Designing a minibinder against a LysR-type protein

How can a small helical protein grip a surface where basic side chains, acidic ones and hydrophobic spots lie close together? Each contact must suit its partner without disturbing the neighbours. The target here is an HTH LysR-type domain-containing protein from Bacteroidota, and the binder has 80 residues. Every structure and outcome below is a computed view of the interface, and none is a laboratory measurement.

Target sequence: MVNLEWYRTFKAIYHTGTLTGAAQELLISQPNVSQHLSALEAHIGKQLFERKPRRMVPTDYGKLFYTQIIEAMDKLEQVESEFRYIRSSNLPLTCIGAPKEFFYTLLSSEIGKAPANFVFEFGLTKNLMEKLGKGKLYFVIATHCTDEKDIVYEPIREERFVLVANYNMDTDEFDHYIANGECDKAERWLCEQNWYAYSSDLAIIRRFWLENFRKRPAIKPRFIIPDFNSILKGISIGNGLTIASDYLVKELIEQKQLKEIWTGHKPATNTIYLTYDKNRATTAQIEMVRKLVQKQ

Starting binder: GFLDELLESDFPEEFKEALREFVRMLRRRYGDKVAEMSDEEILDKLIQFLFQMAEEDGNEAVRDALESEKFIEKMERARR

Residues numbered above 100 belong to the target, and all others named here belong to the binder. Each mutant is made from the best design so far, initially the starting binder, and compared with it.

Problem: Binder R29 rests against target Y153, E56 hydrogen-bonds to H144 and the backbone of T125 and K126, and E67 forms salt bridges with R206 and R216. What do R29E, E56K and E67K do together?

Solution: The mutant is predicted to bind far more weakly and is set aside. It has no reliable pose, so its contacts are unknown. Lysines facing target K126, R206 and R216 would plausibly be repelled, though no single charge reversal can be blamed.

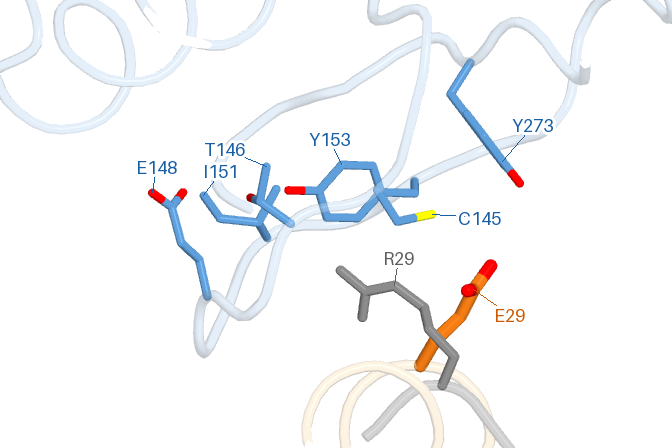
R29E, with the mutant laid onto the earlier design's pose near target C145, Y153 and Y273; the old side chain is gray, the new one orange and the target's residues blue. Dashes in these pictures mark polar contacts in a single prediction; the text counts only contacts that most of the models share.

Problem: Binder R24 has a salt bridge to target D147, D64 to R216, and E67 to both R206 and R216. How does a mutant with R24A, D64N and E67M fare?

Solution: It underperforms badly in silico. A24 and N64 only graze the target, while M67 lies against L210, K215 and R216. The new packing apparently cannot repay the combined loss of charge pairs.

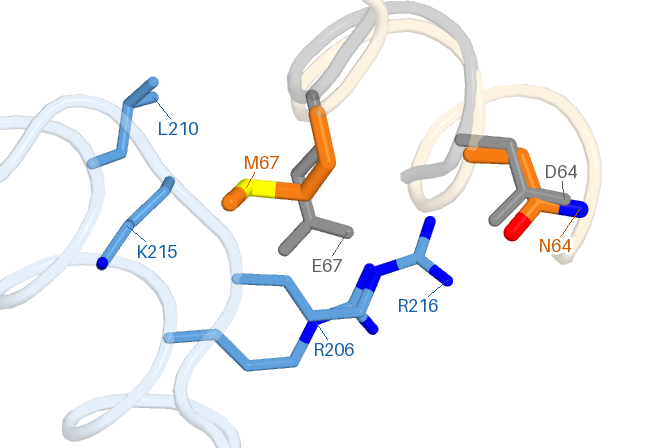
E67M and D64N beside target R206, L210, K215 and R216.

Problem: What about R24H, L66Y and E76Q? Binder R24 pairs with target D147, L66 just brushes L210, and E76 pairs with R214.

Solution: These changes are expected to hurt greatly. H24 hydrogen-bonds to D147 and Q76 still touches R214, but both salt bridges are gone. Y66 presses on L210, and binder F51 shifts from R206 and L210 toward A203 and I204. Crowding by the tyrosine may add to the cost of the lost charges.

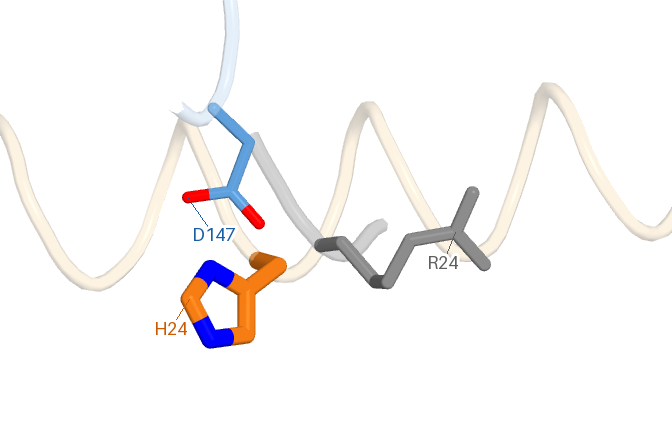
R24H beside target D147.

Problem: Binder F51 lies against target R206, R207 and L210, L66 skims L210, and R79 pairs with E211 while sitting near the like charges of R214 and K266. What follows from F51H, L66Y and R79M?

Solution: The result is a much poorer predicted binder, with no trustworthy pose. A polar histidine may be a poor substitute for phenylalanine against leucine and the hydrocarbon stems of arginines. L66Y is again a suspect, but it is not tested alone.

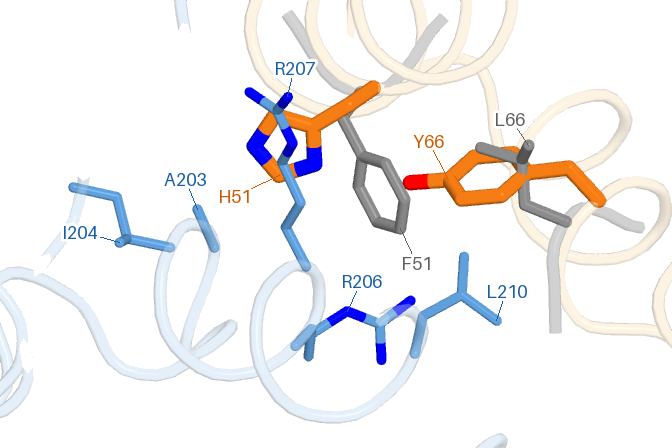
F51H and L66Y with target A203, I204, R206, R207 and L210.

Problem: Binder E56 bonds to target H144 and the T125 and K126 backbone, D57 pairs with K126, and R63 pairs with D201 but lies against the positive R206. What is the effect of E56Q, D57N and R63L?

Solution: The trio is expected to enhance affinity, and this mutant becomes the best design so far. Q56 packs against L124, T125 and H144 and hydrogen-bonds to T143 and the T125 backbone, while N57 hardly reaches K126. L63 rests on R206, which gains salt bridges to binder E60 and D64. Removing a positive neighbour may free R206 for these acids, and glutamine can donate hydrogen bonds as well as accept them, but the credit belongs to the set.

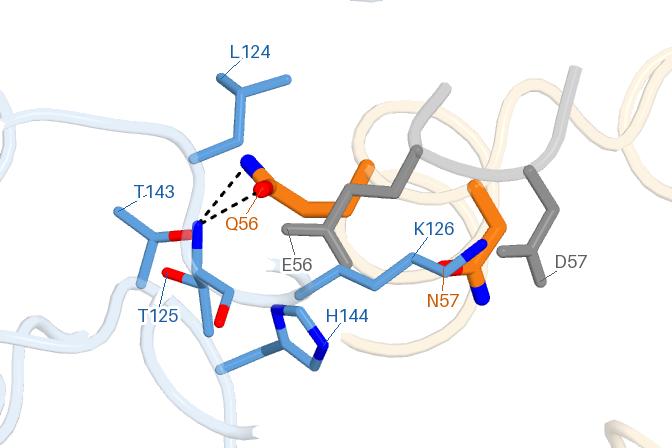
E56Q and D57N with target L124, T125, K126, T143 and H144.

Problem: Binder G58 sits in a loop, scarcely touching target D201. What does G58L do?

Solution: The change is expected to hurt. Leucine gets no better hold on D201, and binder Q56 loses its hydrogen bond to T143. The loop may need glycine's backbone freedom to position the end of the preceding helix.

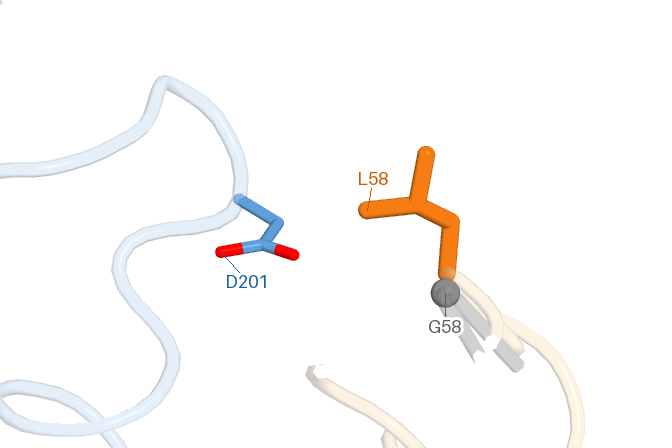
G58L near target D201.

Problem: Binder E76 lies along target R214 and forms a salt bridge with it. How does E76Y compare?

Solution: This mutant is predicted to bind more weakly. Y76 reaches L210 and R214, but binder M75 loses both of those contacts, and Q48 loses a hydrogen bond to N270. Besides giving up the charge pair, the bulky ring seems to displace its neighbour.

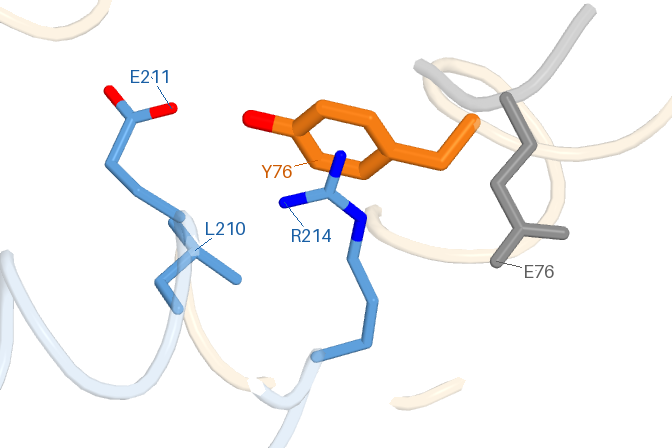
E76Y with target L210, E211 and R214.

Problem: Binder E21 grazes target T146, M75 covers L210 and R214, and E76 pairs with R214. What happens with E21D, M75Q and E76M?

Solution: Together they are expected to reduce affinity. D21 makes no lasting contact, Q75 keeps only L210, and M76 touches R214 without a salt bridge. A polar amide may suit this hydrophobic spot less well than methionine does, though its effect is not isolated.

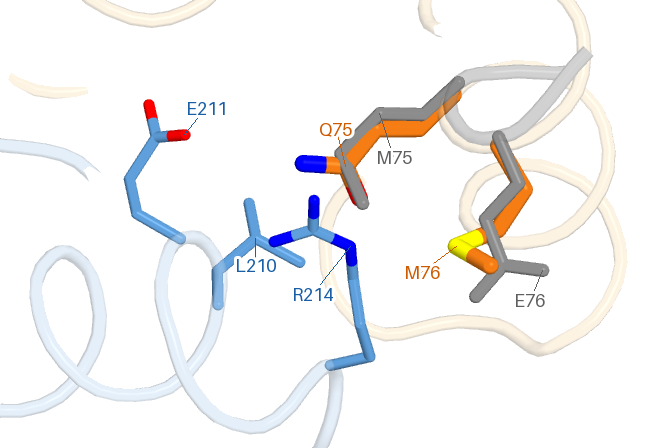
M75Q and E76M with target L210, E211 and R214.

Problem: What comes of I47E, N57G and I72A? Binder I47 touches target E211, N57 is at the fringe of K126, and I72 sits on L210 and R214.

Solution: Predicted binding is far weaker. None of the new residues keeps a steady contact, and the salt bridges from binder R28 to D147 and D44 to K266 disappear. Likely causes include an acid placed near E211, an alanine too short to cover L210, and a glycine loosening its helix.

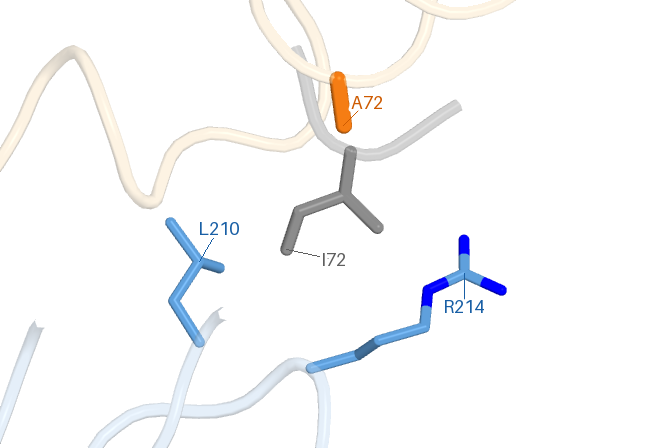
I72A with target L210 and R214.

Problem: Binder E67 bridges target R206 and R216. What does shortening it by one carbon, E67D, do?

Solution: The change is expected to help, and it is carried into the new best design so far. D67 keeps both salt bridges. Elsewhere, binder I47 gains contact with L210, L63 trades packing on R206 for A203, R28 swaps its D147 salt bridge for a backbone hydrogen bond, and D64 loses its salt bridge to R216. The shorter acid may let the binder settle differently, though its own contacts do not explain the gain.

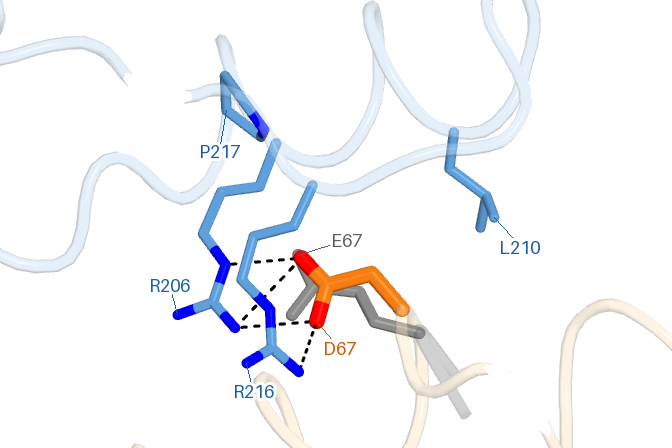
E67D with target R206, L210, R216 and P217.

Problem: Binder V23 has no regular contact with the target. Does V23I matter?

Solution: Predicted affinity is essentially unchanged, and valine stays. Isoleucine also makes no steady contact, so the extra carbon probably has little bearing on the interface.

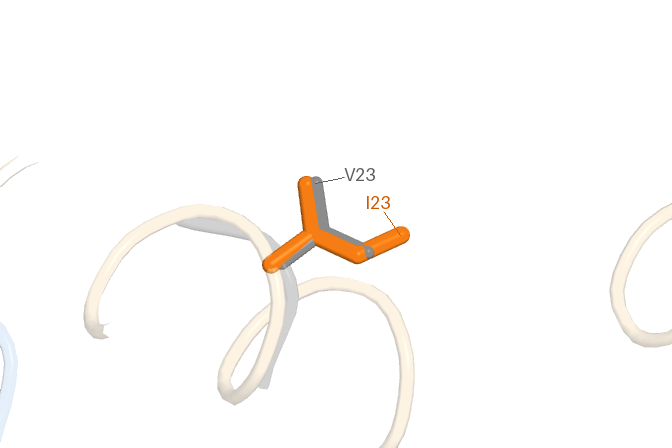
V23I, with no target residue close enough to draw.

Problem: Binder Q52 hydrogen-bonds to target T143 and touches H144 and N270, I72 rests on L210 and R214, and E76 pairs with R214. How do Q52I, I72L and E76R fare?

Solution: The mutant underperforms in silico. I52 touches the same residues but cannot make the side-chain hydrogen bond, L72 keeps the old contacts, and R76 has little contact with R214. The lost bond and the meeting of like charges are both plausible costs.

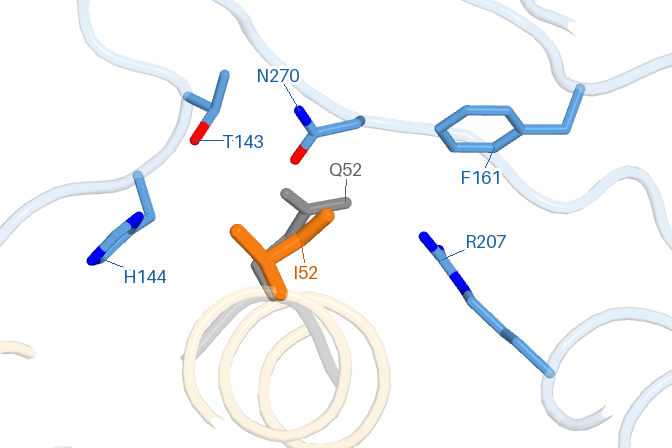
Q52I with target T143, H144, F161, R207 and N270.

Problem: Binder R28 bonds to the backbone of target D147 and lies along E148 and K149, D64 pairs with R206 and bonds through its backbone to R216, and E76 pairs with R214. What do R28A, D64S and E76M do?

Solution: They make little difference to predicted binding and are not kept. A28 still touches D147, S64 retains the backbone bond, and M76 lies against R214. The lost interactions seem dispensable here, perhaps because they are exposed to water and because binder E60 and D67 also serve R206.

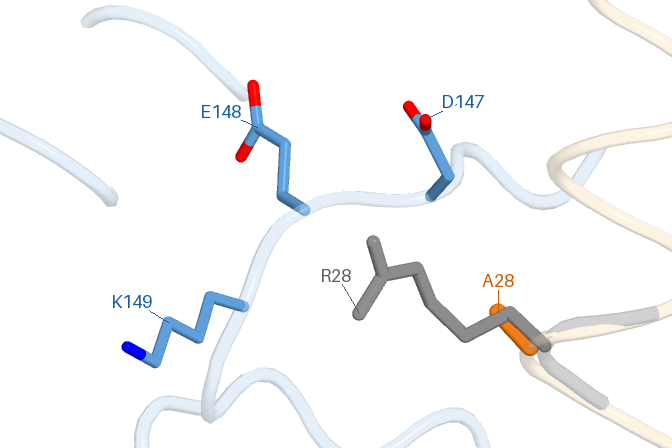
R28A with target D147, E148 and K149.

Problem: Binder F51 covers target R206, R207 and L210, E55 touches A203 and I204, and L63 rests on D201 and A203. What is the outcome of F51W, E55N and L63I?

Solution: This is a poorer predicted binder. W51 gains a hydrogen bond to the A203 backbone but leaves L210, N55 loses I204, and I63 makes only glancing contacts. The new shapes appear to fit this target helix less closely.

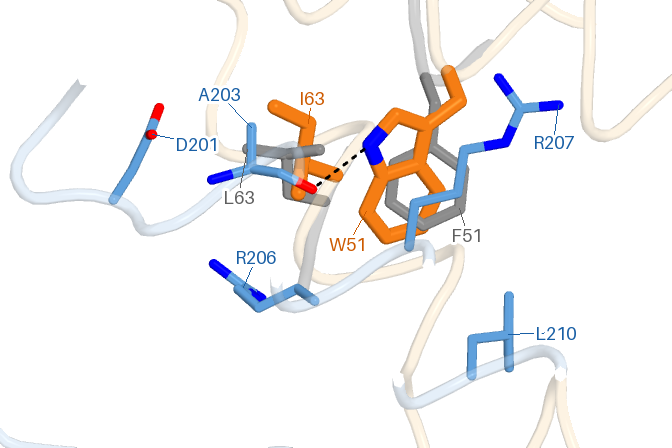
F51W and L63I with target D201, A203, R206, R207 and L210.

Problem: What about E60L, L66I and R79W? Binder E60 pairs with target R206, L66 brushes L210, and R79 pairs with E211 and touches K266.

Solution: The combination is expected to reduce affinity. L60 turns to D201, I66 still only skims L210, and W79 lies on R214. Nonpolar packing probably fails to make up for the lost salt bridges, even with the like charges around position 79 relieved.

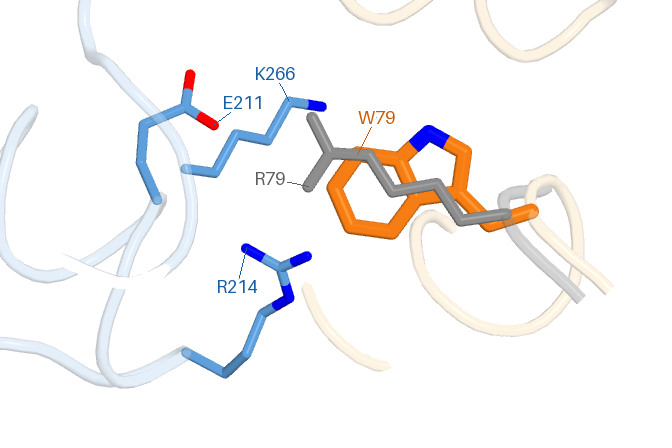
R79W with target E211, R214 and K266.

Problem: Binder E69 makes no lasting contact with the target. What does E69D do?

Solution: The mutant performs about equally in silico, and glutamate is retained. D69 has no steady partner either, which suggests that an acid's length matters little away from the interface.

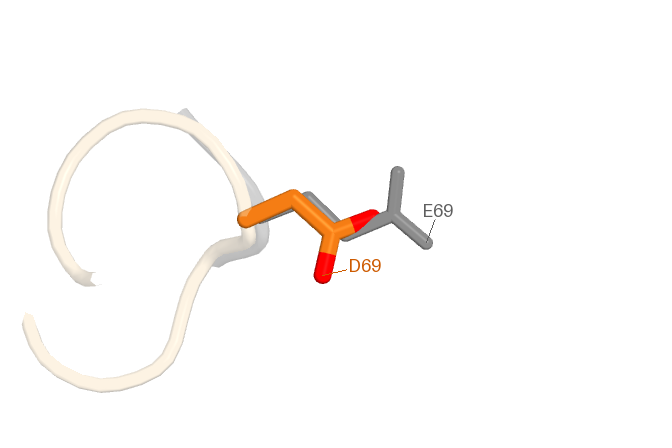
E69D, with no target residue near enough to draw.

The best design overall carries E56Q, D57N, R63L and E67D. It is predicted to bind far more tightly than the starting binder, with a confidently modelled interface.

Final binder: GFLDELLESDFPEEFKEALREFVRMLRRRYGDKVAEMSDEEILDKLIQFLFQMAEQNGNEAVLDALDSEKFIEKMERARR

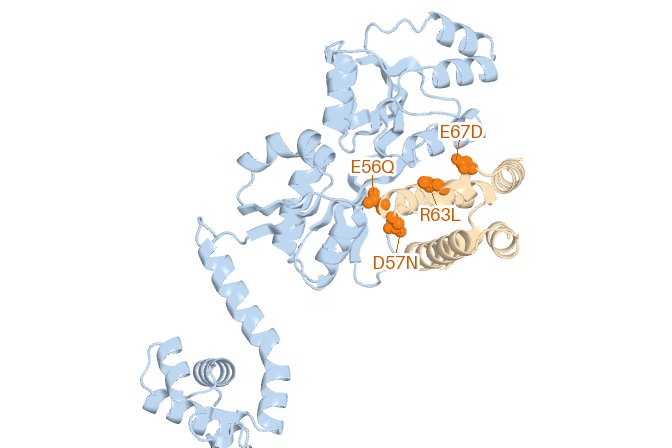
The whole final complex, with the target pale blue, the binder pale orange and the side chains that differ from the start as orange spheres.

What does this target want from a binder? The predictions favor acids facing target R206 and R216, above all at binder position 67, where aspartate outperforms glutamate, with support from E60. They favor hydrophobic cover for L210 and the nearby arginine stems from I47, F51, I72 and M75, and leucine at 63 beside A203. Near target T125, T143 and H144, they favor hydrogen-bonding glutamines at 52 and 56. Binder R24 and R79 supply positive partners for D147 and E211. Much of this rests on grouped changes, so individual contributions remain uncertain.

The predictions tolerate conservative swaps at binder 23 and 69 and the joint loss of the charges at 28, 64 and 76. They argue against positive residues facing the target's arginines, stripping the charges from 24 and 67, shrinking or adding polarity to the hydrophobic patch, replacing the loop glycine at 58 with leucine, and placing tyrosine at 76 or, less certainly, at 66.